# Side-chain chemistry of a minibinder against a Fructilactobacillus DUF1934 protein

The site on this DUF1934 domain-containing protein from Fructilactobacillus poses a mixed chemical problem. Its strands present nonpolar side chains among many carboxylates, and a neighbouring loop presents a tyrosine. A binder must cover the nonpolar surface while leaving polar groups paired or solvated. All structures here, and all outcomes judged from their interfaces, are computed rather than measured.

Target sequence: MPHKLPSQPVHIEGETILHQAGEEEHYRFSAVGQLVQLGTTVYLRFNEDNEEAVPVTYKIDGPNSLRISRRGESQLTLQLIAGQRTQNVDVTPYGKLQIAAEATAVETEFDLADLRGTVSADYRIFTDDEEVGNHQIRLQFYR

Starting 70-residue minibinder: NKNESPKEKRIKERNLEISEKMRQSPITEPEEIIETMEALIEIIENSKDPDVKLYATSLLIKLAKELAAQ

Folding the sequences together gives this model.
Amino acid sequence: MPHKLPSQPVHIEGETILHQAGEEEHYRFSAVGQLVQLGTTVYLRFNEDNEEAVPVTYKIDGPNSLRISRRGESQLTLQLIAGQRTQNVDVTPYGKLQIAAEATAVETEFDLADLRGTVSADYRIFTDDEEVGNHQIRLQFYR
Amino acid sequence: NKNESPKEKRIKERNLEISEKMRQSPITEPEEIIETMEALIEIIENSKDPDVKLYATSLLIKLAKELAAQ
């Protein structure tokens, strides 16, 4: 039943807001990436527009779920499910770090016929049961 | 990363040294715990790399819990 469509180029624009250690940091990015649809699952693949050009994949499998894979110096796969606490691992040069994430919001709106959509997530990050961050992701893509 | 500042490279090296030391043996003496926590706070305050800050924070939390248990 699932159809694999060819990957399609899309413009991706986004922002990540990190509240950590009493500070707020904003990361804006813009990239040309690829959209792949496999059945009801949507993949967005792009490289960050920094010197490392870190590869990132967003996997969206339903309206309340977002999986982010970021493959820089650290190998992070972060599963965000609205209203749930997930367990994740960040494999870093300094060692493995167990990360819990509690997503308060994950929202996606897509018009795939027009190759347009938005992805957003609000979530908290924990290590050893202590909150260490509060993050917001906002992303849009379009033809 | 050859585009990293010398300061950030030194911070990353220090972060790695602390992480390796803690893996090799527990730091249990209160004076050493406090000194290591102070080094980690300096790393967190001075690094521009969020991954460095996050890992150093995780080590800081472990040490704070060790100190509280004594």

Helix 3 of the binder lies across the target's strands, while helix 1 meets the loop bearing target Tyr94. Each mutant is made from, and compared with, the best design so far, called the reference. Changes always refer to the binder.

1. L16A/Y55F is predicted to bind more weakly than the start. Binder Ala16 still touches target Tyr94, and Phe55 keeps the tyrosine's packing but loses its hydrogen bond to the Tyr94 backbone. New contacts elsewhere, including a salt bridge from binder Lys65 to target Glu130, do not compensate. This mutant alone cannot separate the two changes.

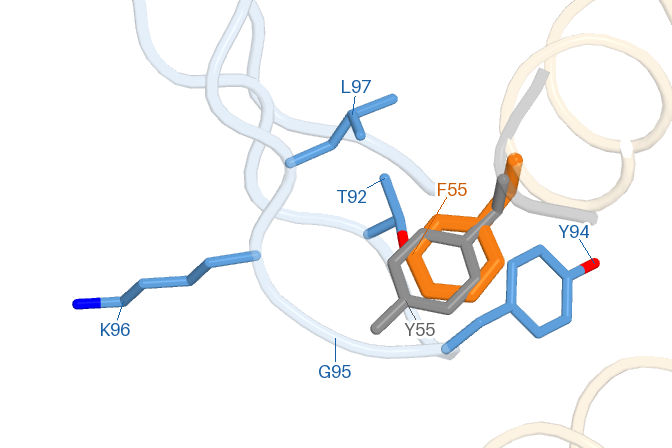
Y55F beside target Tyr94, Gly95 and Leu97, with the old side chain gray, the new one orange and target residues blue. The close-ups each come from a single predicted structure, whose polar contacts are dashed; the text goes by what most predictions agree on, which may be fewer bonds.

2. With Y55I, predicted binding is far weaker. The tyrosine lies against target Tyr94, Gly95 and Leu97, whereas the mutant cannot be placed reliably. A short, branched side chain probably cannot cover the same surface as a ring.

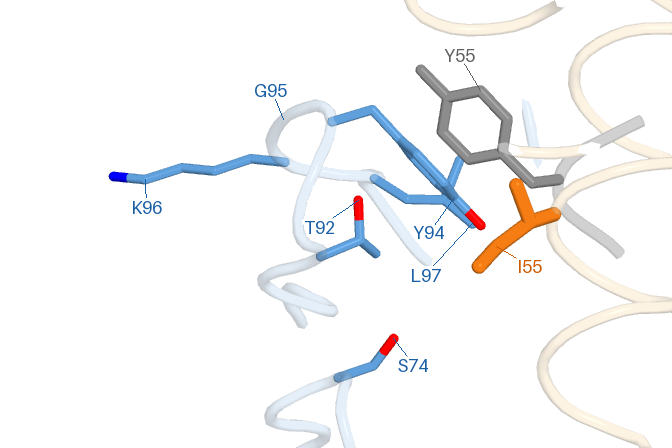
Y55I with target Tyr94, Gly95 and Leu97.

3. E32L greatly weakens predicted binding. Binder Glu32, in helix 2, has no persistent contact with the target, yet leucine there leaves the binding mode uncertain. The contacts do not explain this result.

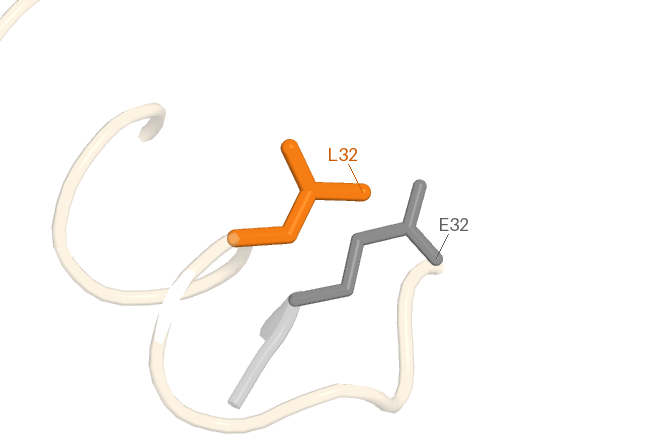
E32L, with no target residue near enough to draw.

4. S58K is predicted to bind much more weakly. The small serine in helix 3 sits against target Thr127, and with lysine no dependable arrangement emerges. There may be too little room for a long, charged side chain.

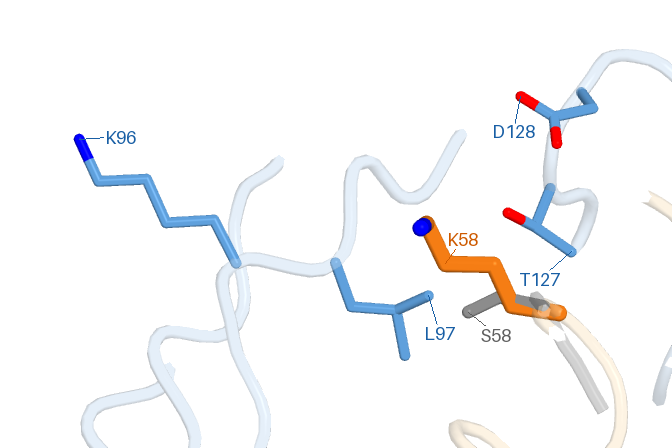
S58K near target Lys96, Leu97, Thr127 and Asp128.

5. For P50D, predicted binding is far weaker. Proline at the start of helix 3 rests on target Leu18 and Tyr27, while the mutant's placement is doubtful. A carboxylate plausibly suits this nonpolar patch poorly, especially near target Glu25.

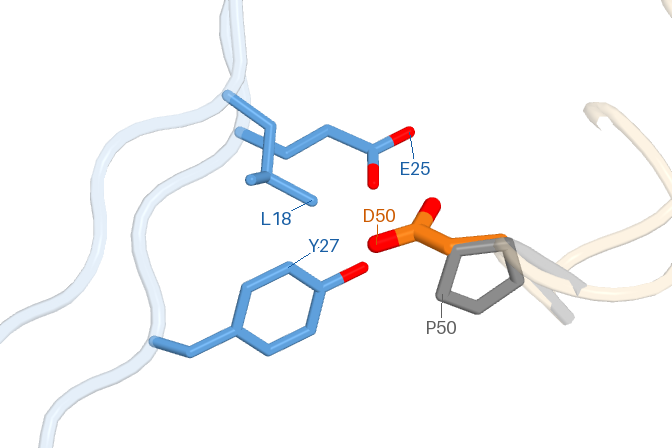
P50D laid onto the earlier design's pose, with target Leu18, Glu25 and Tyr27.

6. L54F makes predicted binding much weaker. Binder Leu54 meets target Leu97 and Val132, but phenylalanine yields no trustworthy complex. Both residues are hydrophobic, so the ring's size or shape is the likely difficulty.

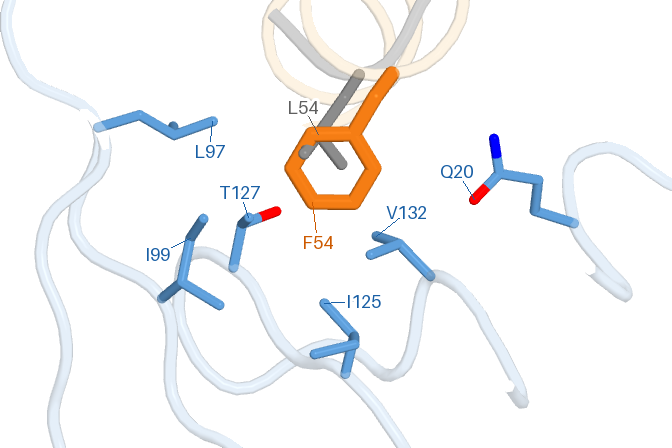
L54F among target Leu97, Ile99, Ile125 and Val132.

7. The K12V mutant is predicted to bind more weakly. In helix 1, it trades a salt bridge with target Glu73 for contact with target Tyr94, and the bridge from binder Asp51 to target Arg70 also disappears. Charge pairing appears to be worth more here than the added packing.

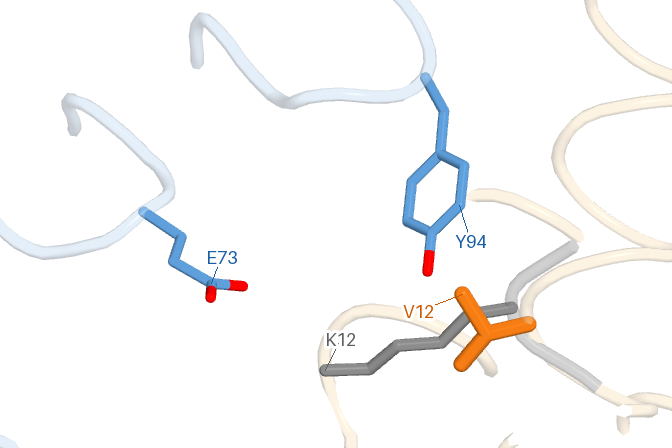
K12V with target Glu73 and Tyr94.

8. Y55F alone is predicted to bind more tightly and becomes the reference. The ring still covers target Tyr94, Gly95 and Leu97 without the hydrogen bond to the Tyr94 backbone, which perhaps does not repay the cost of desolvating the hydroxyl. The comparison points to L16A as the harmful change in mutant 1.

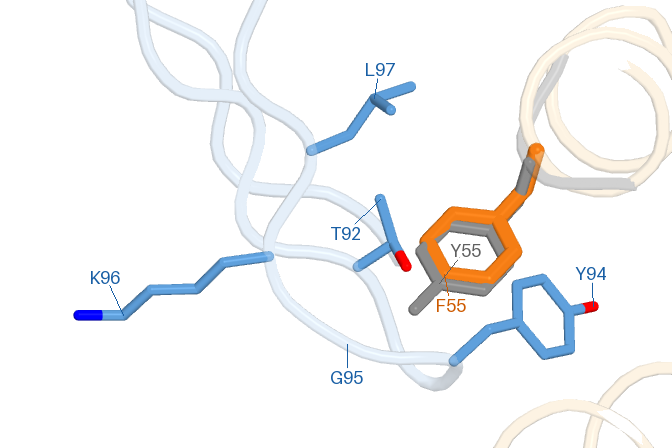
Y55F beside target Tyr94, Gly95 and Leu97.

9. With F55L, predicted binding is far weaker. The ring's contacts with target Tyr94, Gly95 and Leu97 give way to an uncertain complex. As with isoleucine, hydrophobicity seems insufficient without a broad, flat face.

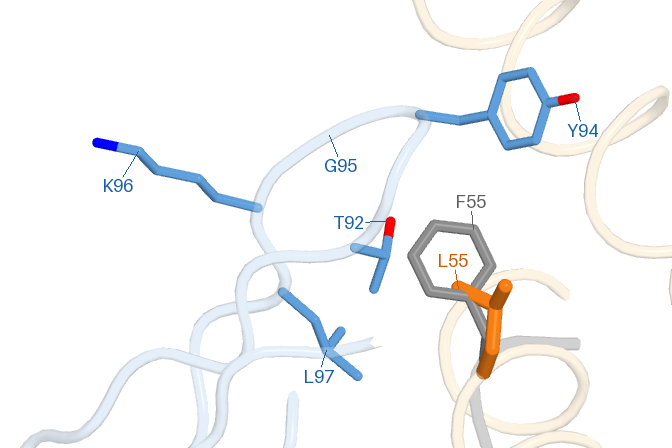
F55L with target Tyr94, Gly95 and Leu97.

10. S19T is predicted to bind much more weakly. In helix 1 of the reference, serine touches target Tyr94 and hydrogen-bonds to its backbone, whereas threonine keeps only the packing. Its extra methyl group may crowd a close approach to the loop.

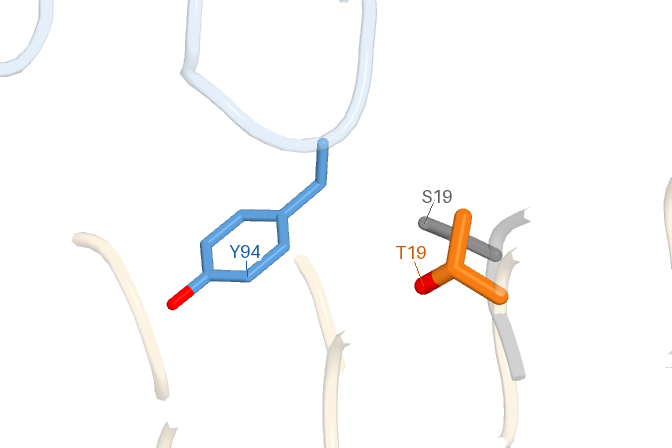
S19T next to target Tyr94.

11. I44A weakens predicted binding greatly. The helix 2 isoleucine only grazes target Ala21. That contact is lost, along with packing between binder Asn1 and target Glu52. Such small losses hardly explain the effect, so isoleucine may instead support the binder's fold.

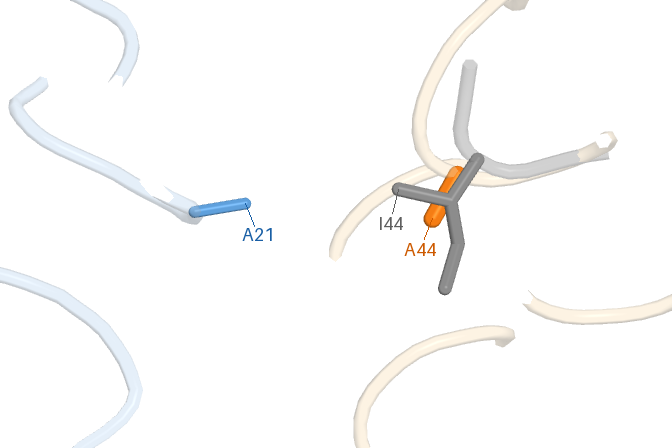
I44A near target Ala21.

12. For P50S/F55P, predicted binding is far weaker. The original residues cover target Leu18, Tyr27 and the Tyr94 region, and the mutant has no reliable placement. Both changes remove nonpolar surface, and a proline within helix 3 probably distorts it, but their shares are unknown.

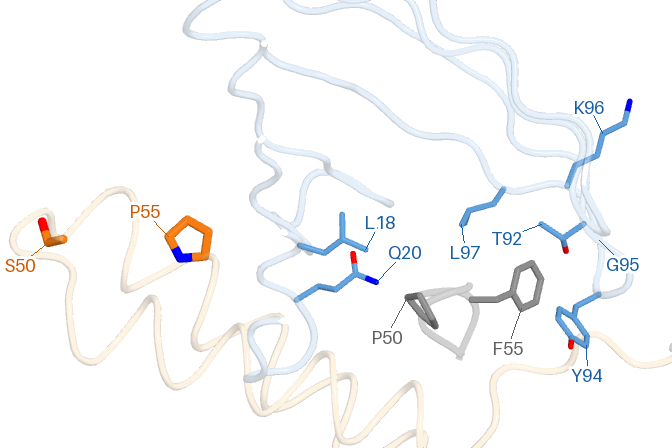
P50S/F55P laid onto the earlier design's pose, with target Leu18, Gln20, Tyr94 and Leu97.

13. F55N is predicted to bind far more weakly. With an amide replacing the ring that meets target Tyr94, Gly95 and Leu97, the binding mode is unresolved. Asparagine is presumably too small and polar for this surface.

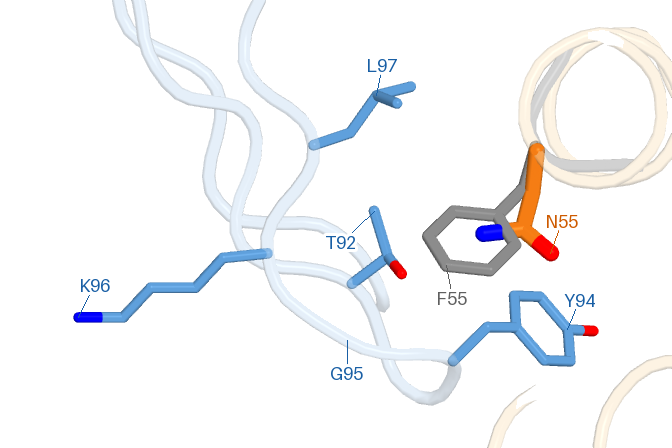
F55N beside target Tyr94, Gly95 and Leu97.

14. N15L gives stronger predicted binding and joins Y55F in the reference. Both side chains reach target Tyr94 from helix 1, but leucine probably offers the aromatic ring a better partner, with no amide to strip of water.

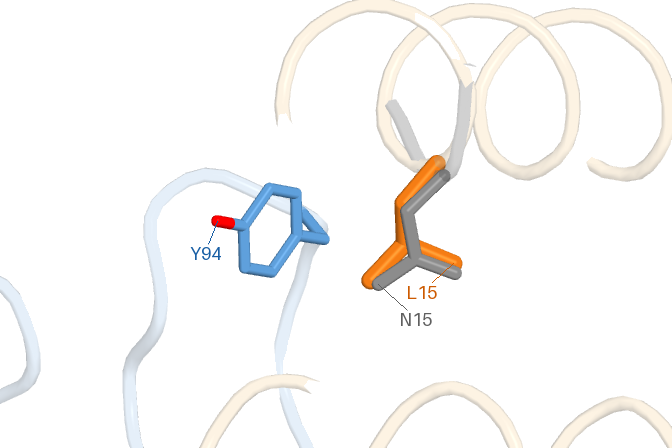
N15L with target Tyr94.

15. With S19D/K48L, predicted binding is much weaker. Binder Ser19 contacts target Tyr94 and its backbone, while binder Lys48, in a loop, merely brushes target Tyr27. The mutant cannot be positioned with confidence. A charge pressed against Tyr94 is a plausible cause, although neither change is isolated.

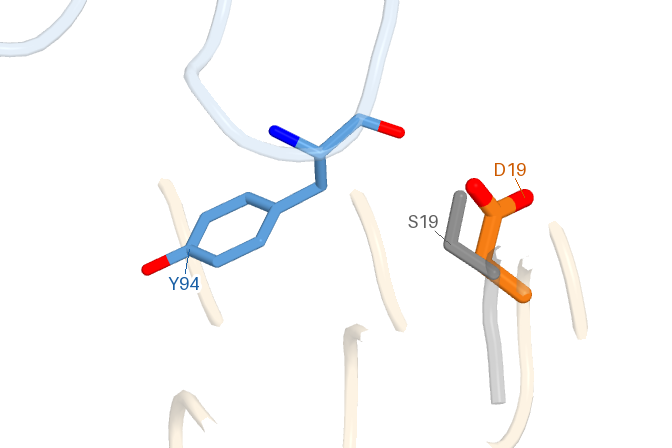
S19D beside target Tyr94.

16. L15F/I61R is predicted to bind far more weakly. Binder Phe15 still meets target Tyr94, and Arg61 in helix 3 adds a salt bridge to target Glu130 and a hydrogen bond to the Glu131 backbone. However, binder Ser19 and Pro50 lose their hydrogen bonds to the target, and Thr57 leaves target Val132. The larger side chains may shift the whole interface.

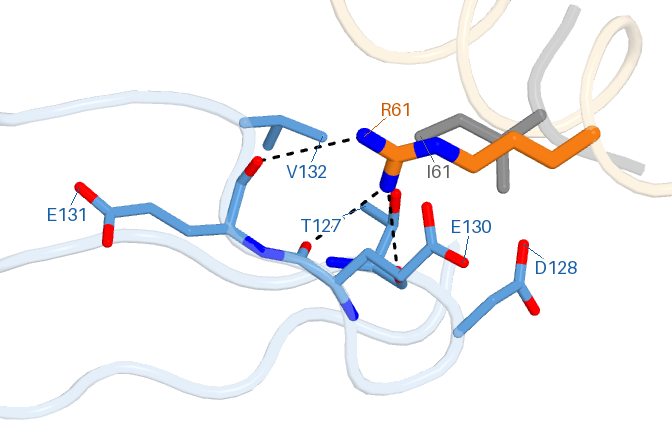
I61R near target Asp128, Glu130, Glu131 and Val132.

17. For L15F/L54V, predicted binding is far weaker. Binder Leu54 nestles against target Leu97, Ile125 and Val132, whereas valine scarcely reaches the surface, suggesting it is too short. Binder Phe15 stays on target Tyr94, but the Ser19 hydrogen bond is again lost, so the change shared with mutant 16 may also contribute.

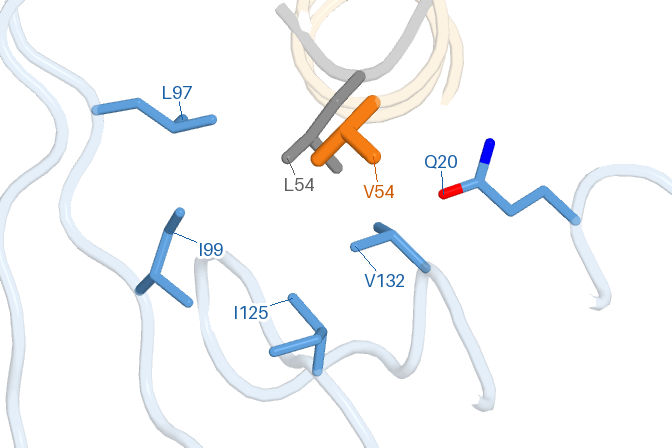
L54V among target Gln20, Leu97, Ile125 and Val132.

18. R23Q leaves predicted binding essentially unchanged and is not retained. Like arginine, glutamine hydrogen-bonds from helix 1 to the backbone of target Tyr94, suggesting that a neutral donor suffices.

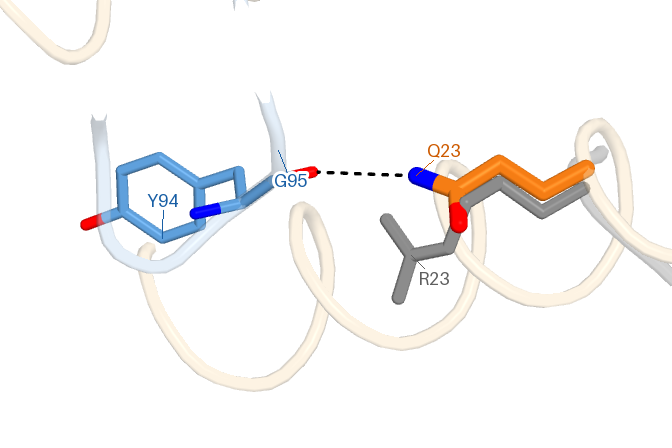
R23Q with target Tyr94 and Gly95.

19. S19A/E31K is predicted to bind more tightly, and both changes are kept. Binder Ala19 retains contact with target Tyr94 without the serine's hydrogen bond, while position 31 in helix 2 has no lasting target contact in either form. Small, helix-favoring alanine may suit this close approach, but lysine could also help through long-range attraction to the acidic target. Neither can be credited alone.

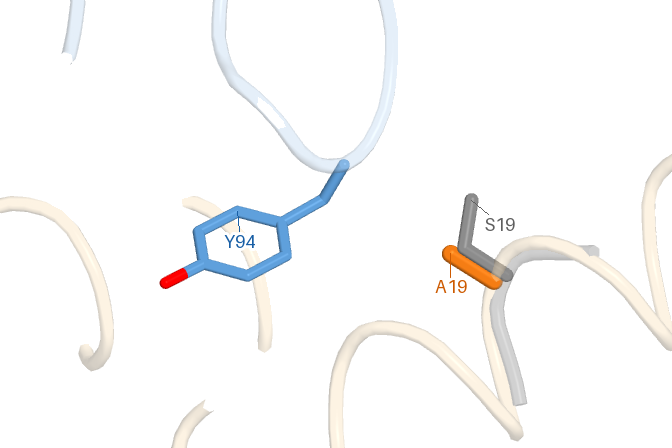
S19A next to target Tyr94.

The best design overall carries N15L/S19A/E31K/Y55F. It is predicted to bind far more tightly than the start, with a confidently modelled interface.

Final sequence: NKNESPKEKRIKERLLEIAEKMRQSPITEPKEIIETMEALIEIIENSKDPDVKLFATSLLIKLAKELAAQ

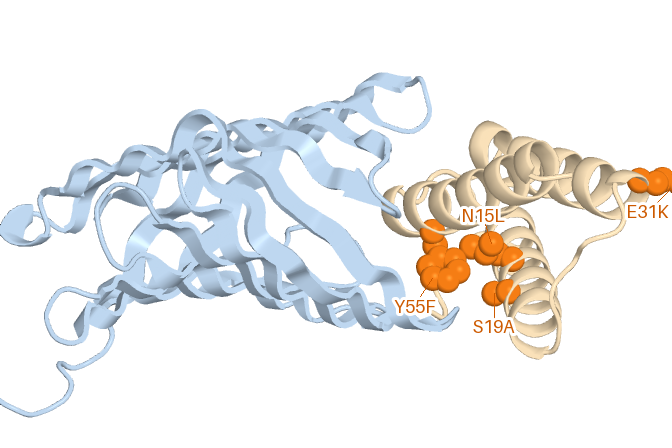
The final complex, with the target pale blue, the binder pale orange and side chains that differ from the start as orange spheres.

The predictions favor a binder that surrounds target Tyr94 with fitted nonpolar side chains: leucines at binder positions 15 and 16, a small residue at 19, and an aromatic ring at 55, preferably phenylalanine. Along the strands, they favor binder Pro50 against target Leu18 and Tyr27, Leu54 against target Leu97, Ile125 and Val132, and the small Ser58 beside target Thr127.

Around this core, binder Lys12 is favored opposite target Glu73. The modelled interface also pairs binder Asp51, Lys53, Lys62 and Lys65 with opposite charges, although these are not varied. The predictions disfavor nonaromatic residues at 55, charge at 50, greater bulk at 19, 54 or 58, and the changes E32L and I44A, despite their minimal target contact. Throughout, steric fit appears to be a better guide than added hydrogen bonds or salt bridges.